User: The target is the ATP-dependent Clp protease adapter protein ClpS from an unclassified Rhizobium: MSDNDIALKPKARSKPKLDRPKLYKVILVNDDFTPREFVIMVLKAVFRMSEETGYRVMLTAHKLGTSVVVVCAKDIAETKAKEAVDFGKEAGFPLMFVTEPEE

The starting antibody Fv is: VH: DVQLQESGPGLVKPSQSLSLTCTVTGYSITSIAQHNWIRQFPGNKLEWMGYIYYDGDIRYNPSLKSRISITRDTSKNQFFLQLNSVTTEDTATYYCAIRVQENSYWGQGTLVTVSA VL: DIVLTQSPTIMSVSPGEKVTLTCSASSSVYNFFLFWYQQKPGSSPKVWIYSASNLASGVPARFSGSGSGTSYSLTISSMEAEDAASYFCLQVNLIPSTFGGGTKLELK

Co-folded model of the target and the binder:
């Protein structure tokens, strides 16, 4: 008994366990008005990206129209998206991040 | 040729409401911009009062939170300031201003005096 | 609130001299959210420098902006009579947006 047969036991549940929480994508939407350097600054400040990763995400959105920024729990995704959009509003740019279910 | 013009009463009594209109020509207030109210006190201190964003979202200076209302009429290309319960400390020159990316467009300003 | 401190309130400068105006912030401001405005008597403020270092359209090349974090400067390489005005910094990093108290620049 040195291999996988214990993995076949049914899981005991002390309380209901939902399937994993539904994950949400945060998506950067390209626009023609927000400076590239500002987009990168927001990606670094709100999403903790490196300069290199922020540039790549920004460039993907520029080329393809959108780029997935992060996948996380719904409430975190919505909070981060709002924080990022608010950076744009205060600077006067139409910067847009949206959330949608990963599935 | 974006132009802004403030209009409204120049004299308001204490405890009443101050109401101003900003009329915008040369740019639609539903196009990308912030639409701000800013005032300048005697002695030249500037205070940001609040804005309505082009999408209709509104932000106020917390110092004015219970007294201020900013609204708009997109069909007339106008946005409005209402400041309730005014005192003599609200005497200032009131500006409307639009920020479009790096550009800033201001009205000429209108002096509002609050006195009995 | 982020407090922007500009001192002195009045500065007198001879023609041709270099001028440096300062703006100190009570907490850090990203450069994208830092502006300078020029105001002459009887006129509304005009954006002079945006994003801390970029000259607004029509601003003479003798002007420049610099700084980051909590310390920002506007520099005039050689003072001219038309530069006499009040200068205000503005931050829009954190609501409420706040202006500095201004520096009135006078020609000596």
């Amino acid at each position: 008994m040195s291999d996988n047969d214990i993995a076949l036991k049914p899981k005991a549940r002390s309380k209901p366990k939902l399937d994993r929480p539904k994950l949400y994508k945060v998506i950067l939407v390209n626009d023609d008005f927000t400076p590239r350097e500002f987009v990168i600054m927001v990606l670094k400040a709100v999403f903790r990206m490196s300069e290199e990763t922020g540039y790549r995400v920004m460039l993907t959105a520029h080329k393809l129209g959108t780029s997935v920024v992060v996948v996380c729990a719904k409430d975190i995704a919505e909070t981060k998206a709002k924080e990022a959009v608010d950076f744009g509003k205060e600077a006067g740019f139409p910067l847009m991040f949206v959330t949608e279910p990963e599935e | 040729d974006v132009q802004l013009q403030e209009s409204g009463p120049g004299l308001v009594k204490p405890s009443q409401s101050l109401s101003l209109t900003c009329t915008v020509t040369g740019y639609s207030i539903t196009s990308i911009a912030q639409h701000n109210w800013i005032r300048q006190f005697p002695g030249n201190k500037l205070e940001w009062m609040g804005y309505i964003y082009y999408d209709g979202d509104i932000r106020y200076n917390p110092s004015l939170k219970s007294r201020i209302s900013i609204t708009r009429d997109t069909s007339k290309n106008q946005f409005f300031l209402q400041l309730n319960s005014v005192t003599t400390e609200d005497t200032a020159t009131y500006y409307c201003a639009i920020r479009v990316q790096e550009n800033s467009y201001w009205g000429q300003g209108t002096l509002v005096t609050v006195s009995a | 609130d982020i407090v922007l401190t500009q001192s002195p309130t009045i500065m007198s400068v001879s023609p041709g001299e270099k001028v440096t105006l300062t703006c100190s912030a009570s907490s850090s401001v990203y450069n994208f959210f830092l502006f300078w405005y020029q105001q002459k008597p009887g006129s509304s403020p005009k954006v002079w420098i945006y994003s801390a270092s970029n000259l607004a359209s029509g601003v003479p090349a003798r002007f420049s902006g610099s700084g980051s974090g909590t310390s920002y400067s506007l520099t005039i390489s050689s003072m001219e009579a038309e530069d006499a005005a009040s200068y205000f910094c503005l931050q829009v990093n954190l609501i409420p947006s706040t202006f500095g108290g201004g520096t009135k620049l006078e020609l000596k």

Where do they meet?

Expert: The site spans helical residues E37–A45 and K82–A91, plus loop residues F33 and G92–P94. Target residues are unprefixed, while H: and L: mark the antibody's heavy and light chains, each numbered sequentially. All structures and outcomes here are computed, and none has been checked by experiment.

User: H:Q101 in CDR-H3 rests on F93, and L:F33 in CDR-L1 on F38, M41, F87, E90 and A91. What about H:Q101K with L:F33L?

Expert: This variant is predicted to be severely damaging and has no reliable pose. Leucine may underfill the hydrophobic patch, or lysine's charge may sit poorly against F93.

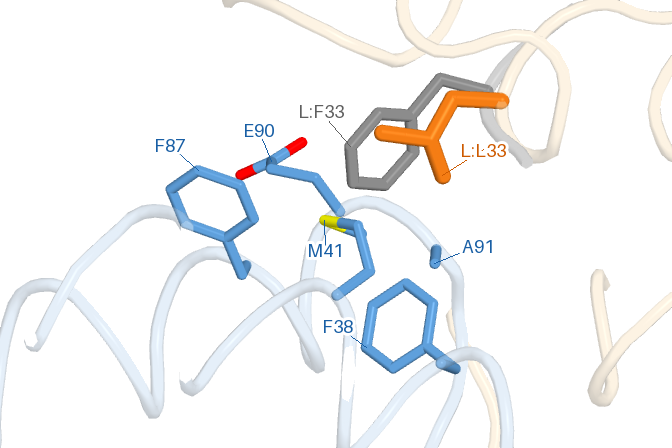
L:F33L is overlaid on the parent's pose near F38, M41 and F87, with the old side chain gray, the new orange and the target blue. Dashes in these pictures mark polar contacts in a single prediction; the text counts only contacts that most of the models share.

User: H:I32 in CDR-H1 touches the target's F33 and P94. How does H:I32L fare with L:F33W?

Expert: The pair is predicted to be very damaging, leaving the docking uncertain. Both stay hydrophobic, so shape may be the problem.

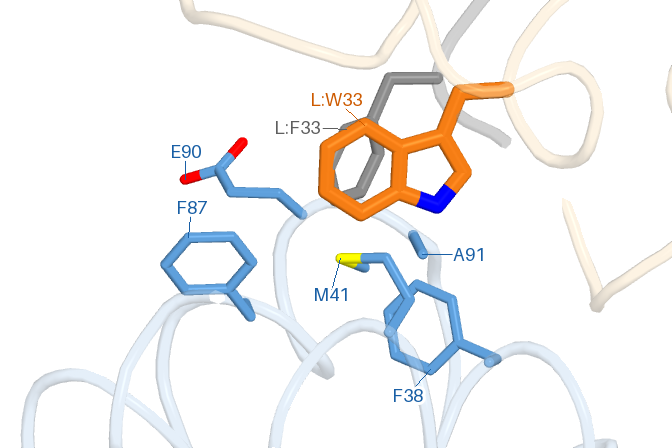
L:F33W is shown with F38, M41 and F87.

User: H:Y53 in CDR-H2 lies against K89 and hydrogen-bonds to the F93 backbone, while L:I95 in CDR-L3 touches E90. What of H:Y53Q and L:I95M?

Expert: They are predicted to be highly damaging. Glutamine still touches K89 and bonds to its backbone, but lets go of F93. Methionine makes no lasting contact. Either loss could matter.

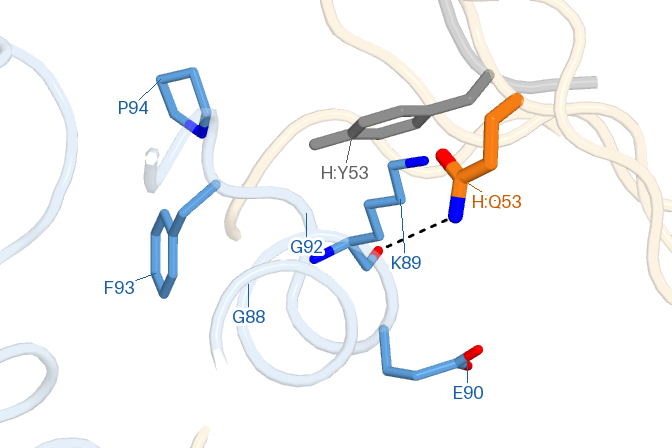
H:Y53Q appears beside K89 and F93.

User: L:Y30 covers M41, A45 and F87. Suppose L:Y30R accompanies H:Y53R?

Expert: That is predicted to be severely damaging, with no dependable pose. Positive charge probably suits neither the greasy patch nor the neighborhood of K89.

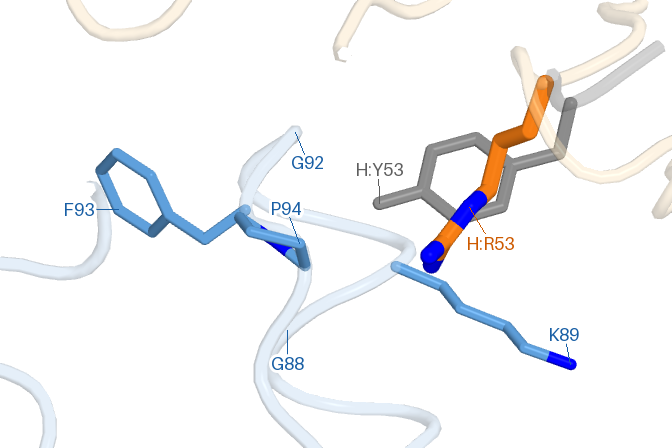
H:Y53R is drawn near K89 and F93.

User: H:Y54 only grazes P94. What happens with H:Y53D and H:Y54I?

Expert: The variant is predicted to be very damaging, and its placement is unresolved. Aspartate complements K89 in charge, but likely cannot replace a ring's broad surface.

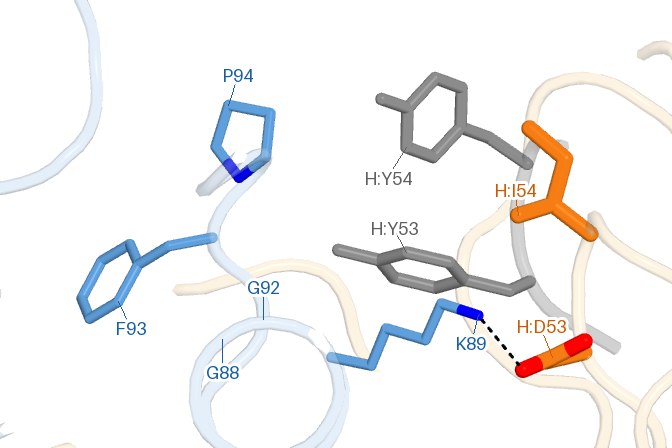
H:Y53D and H:Y54I are shown near K89 and P94.

User: H:D55 forms a salt bridge with K89. And H:D55E with H:Y53M?

Expert: Again the change is predicted to be highly damaging, without a trustworthy pose. Methionine lacks tyrosine's flat face, and the longer acid may misalign the bridge.

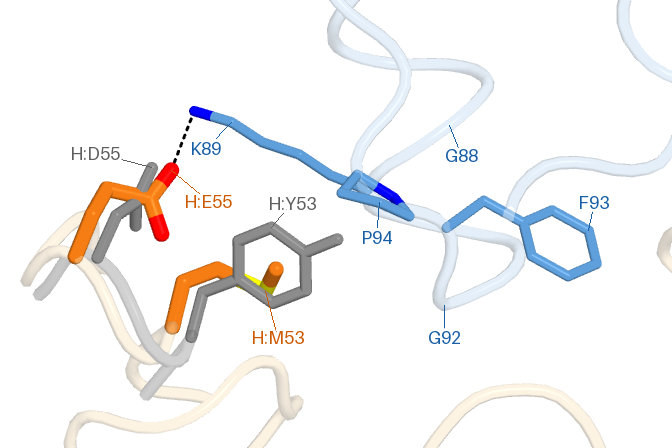
H:Y53M and H:D55E appear near K89 and F93.

User: H:Q34 hydrogen-bonds to the backbones of K89 and E90, and L:N31 has no stable target contact. What do H:Q34H and L:N31K do?

Expert: They are predicted to be damaging, though less drastically. Histidine keeps the K89 bond but merely leans on E90, and lysine stays unengaged. H:I32 shifts from the target's F33 to F93, and H:Y53 loses its backbone bond. Glutamine's flexible amide may fit this backbone better.

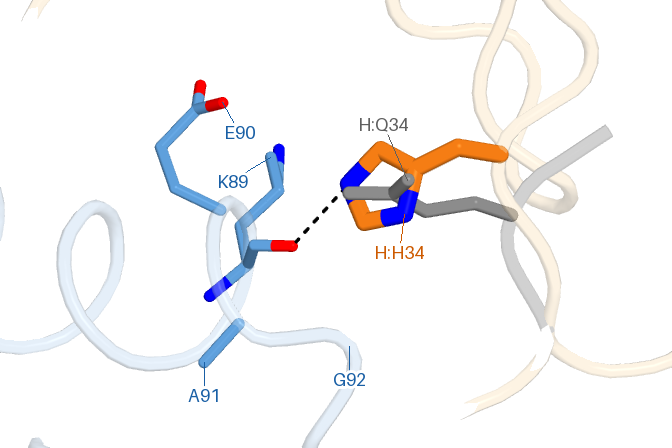
H:Q34H is shown beside K89 and E90.

User: Back at the contacts with P94 and K89, how about H:I32L with H:Y53K?

Expert: This is predicted to be severely damaging, and no convincing pose emerges. Lysine may repel K89, though the leucine could also contribute.

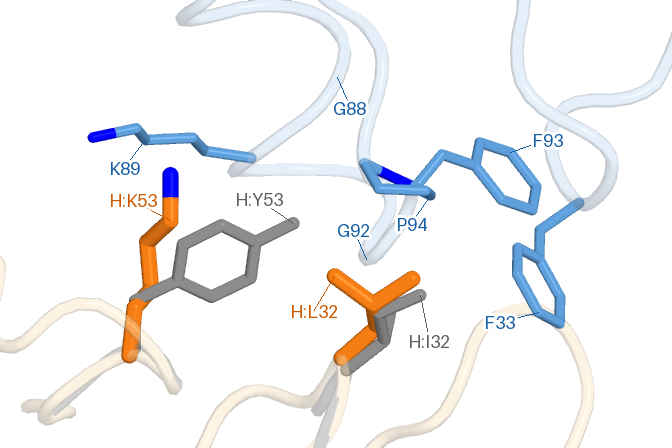
H:Y53K and H:I32L are overlaid on the parent's pose near the target's F33, K89 and P94.

User: H:R99 bonds to the E90 backbone, and L:F32 lies on E37 and F38. What about H:R99S with L:F32L?

Expert: Together they are predicted to be very damaging, with uncertain docking. The smaller side chains may fall short of their partners.

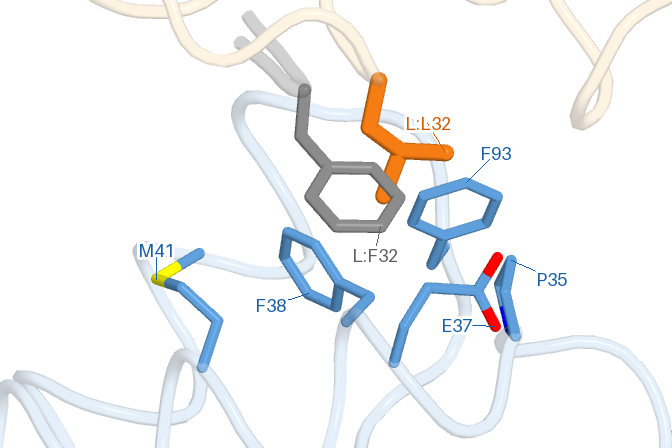
L:F32L is drawn with E37 and F38.

User: H:S104 in CDR-H3 has no persistent target contact. What if H:S104D joins H:Y53W, at the K89 and F93 contact?

Expert: This variant is predicted to be advantageous and becomes the parent sequence. Tryptophan gives up the backbone bond but spreads over K89, G92 and F93, while H:R99 loses its bond to E90. The wider ring plausibly explains the gain. Aspartate stays off the target, although an indirect effect remains possible.

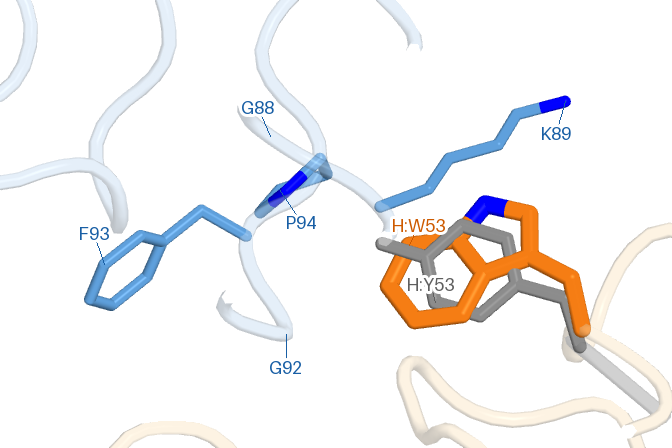
H:Y53W is shown with K89, G92 and F93.

User: H:Y51 touches and hydrogen-bonds to E90. H:R59 pairs with D86 but sits near the like-charged K82 and K89. What do H:Y51W and H:R59K bring?

Expert: They are predicted to be advantageous, and both join the parent sequence. Tryptophan retains the E90 interactions and adds packing on K89. Lysine keeps the D86 bridge and remains near K82, but clears K89. Better packing, less repulsion or both may be responsible.

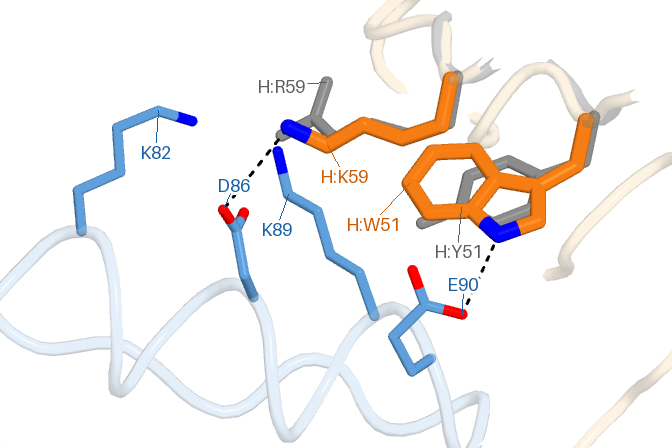
H:R59K and H:Y51W appear with K82, D86, K89 and E90.

User: L:F33 now contacts F38, M41, F87 and A91. How does L:F33W do with H:W51N, at K89 and E90?

Expert: The combination is predicted to be highly damaging and lacks a credible pose. Asparagine probably sacrifices packing, while tryptophan may crowd the patch.

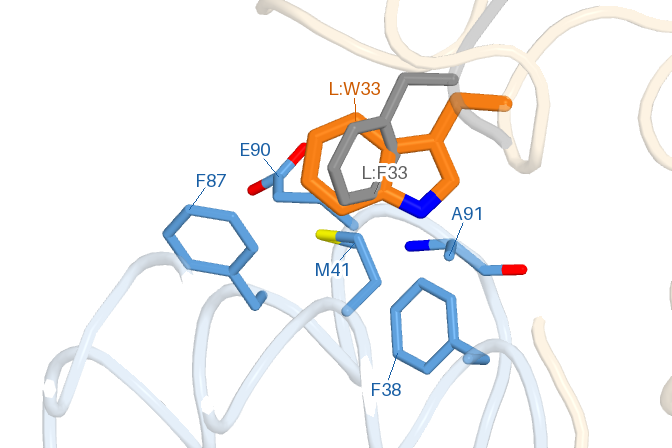
L:F33W is drawn among F38, M41, F87 and A91.

User: L:V92 just brushes E90. And L:V92I with L:F33I?

Expert: These are predicted to be severely damaging. L:I92 reaches A91 and L:F32 picks up P35 and F93, but L:I33 disengages and H:W51 loses its E90 bond. Isoleucine seems unable to reach as phenylalanine does.

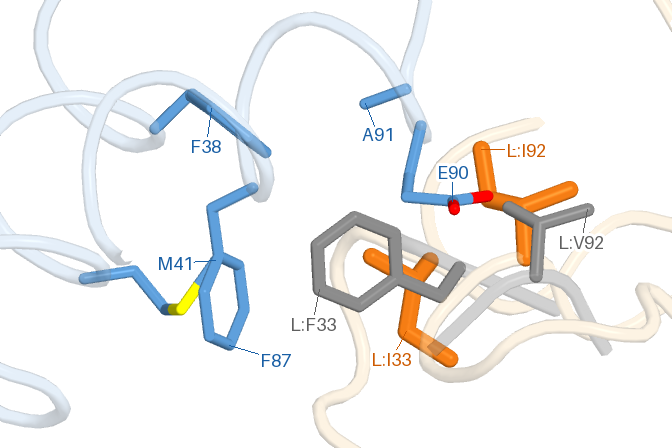
L:F33I and L:V92I are shown with F38, E90 and A91.

User: What about L:F33I with L:Y30I, replacing both rings on M41 and F87?

Expert: That too is predicted to be very damaging. L:I30 holds only M41, L:I33 scarcely meets F38, and the H:W51 bond to E90 disappears. L:F32 gains P35 and F93, and L:V92 gains A91, apparently without making up for the rings.

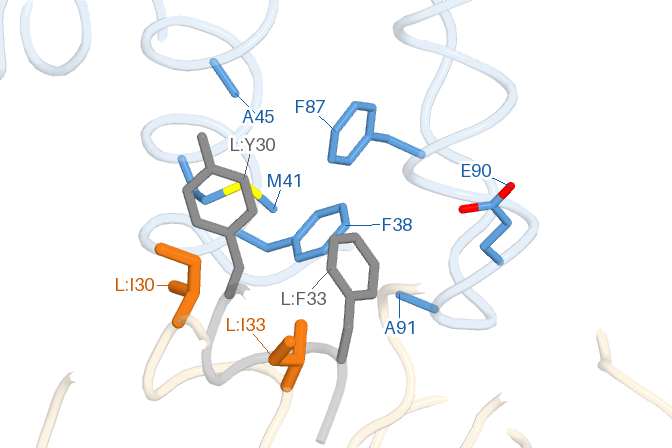
L:F33I and L:Y30I appear near F38, M41, A45 and F87.

User: H:D57 bridges to K89 while near the like-charged D86, and L:F32 covers E37, F38 and M41. What follows from H:D57N and L:F32L?

Expert: The result is predicted to be highly damaging, with no secure pose. Losing either the charge pair or the aromatic surface could account for it.

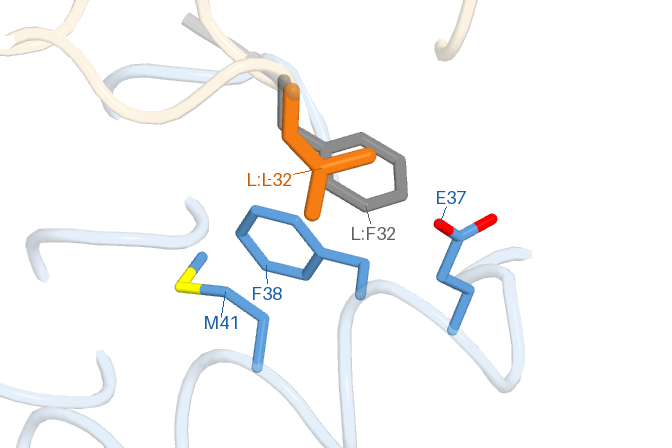
L:F32L is shown beside E37, F38 and M41.

User: H:I32 still touches the target's F33 and P94, and H:W53 spans K89, G92 and F93. How about H:I32E with H:W53Y?

Expert: The pair is predicted to be severely damaging. Tyrosine resumes its original contacts, glutamate keeps only P94, and H:W51 loses its E90 bond. Since the starting design accommodates tyrosine, charge at a nonpolar spot is a likely contributor.

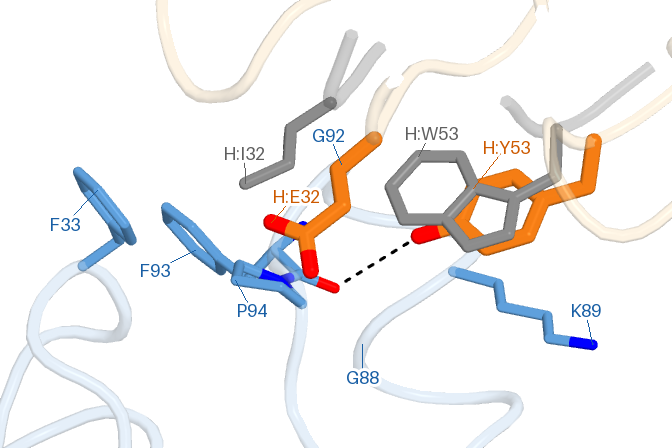
H:W53Y and H:I32E are drawn with the target's F33, K89, F93 and P94.

User: And H:W53F with H:D57T, both beside K89?

Expert: This variant is predicted to be damaging. Phenylalanine keeps K89 and G92 but misses F93. Threonine touches and hydrogen-bonds to K89 in place of the salt bridge, and the H:W51 bond to E90 goes. Reduced coverage and lost charge may both count.

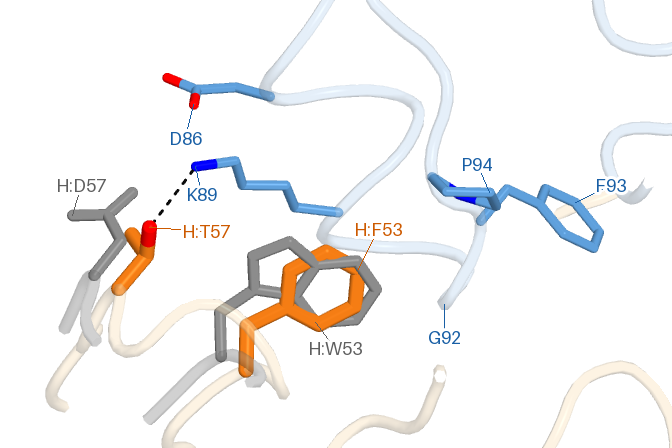
H:W53F and H:D57T appear with D86, K89, G92 and F93.

User: Which design comes out best?

Expert: The one carrying H:Y51W, H:Y53W, H:R59K and H:S104D, whose interface is confidently predicted: VH: DVQLQESGPGLVKPSQSLSLTCTVTGYSITSIAQHNWIRQFPGNKLEWMGWIWYDGDIKYNPSLKSRISITRDTSKNQFFLQLNSVTTEDTATYYCAIRVQENDYWGQGTLVTVSA VL: DIVLTQSPTIMSVSPGEKVTLTCSASSSVYNFFLFWYQQKPGSSPKVWIYSASNLASGVPARFSGSGSGTSYSLTISSMEAEDAASYFCLQVNLIPSTFGGGTKLELK

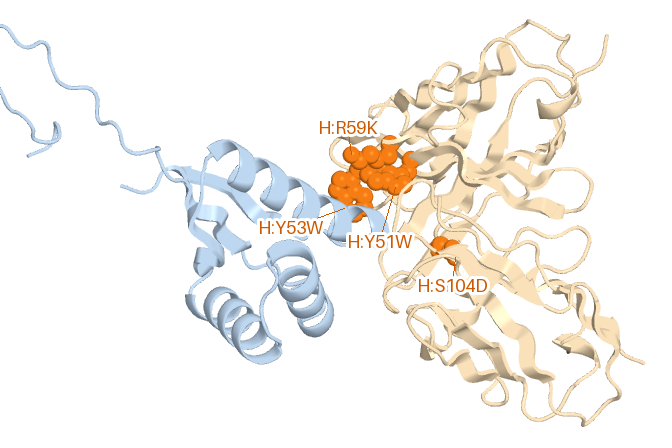
The whole final complex shows the target pale blue, the binder pale orange and the changed side chains as orange spheres.

User: So what does this target want from a binder?

Expert: The predictions favor aromatic rings on two surfaces. L:Y30, L:F32 and L:F33 cover the hydrophobic patch around F38, M41 and F87, with phenylalanine apparently the best fit tried at L:33. Tryptophans at H:51 and H:53 cover K89 through F93.

Around them, the favored design places aspartates at H:55 and H:57 against K89, lysine at H:59 against D86, and H:Q34 on the K89 and E90 backbone. H:I32 supplies nonpolar contact with the target's F33 and P94, H:Q101 rests on F33 and F93, and L:I95 on E90.

The predictions discourage non-aromatic residues at H:53, swapping the CDR-L1 rings for aliphatic side chains, putting charge on nonpolar patches, and removing the charge at H:57. Because mutations come in pairs, each single-position preference remains an inference.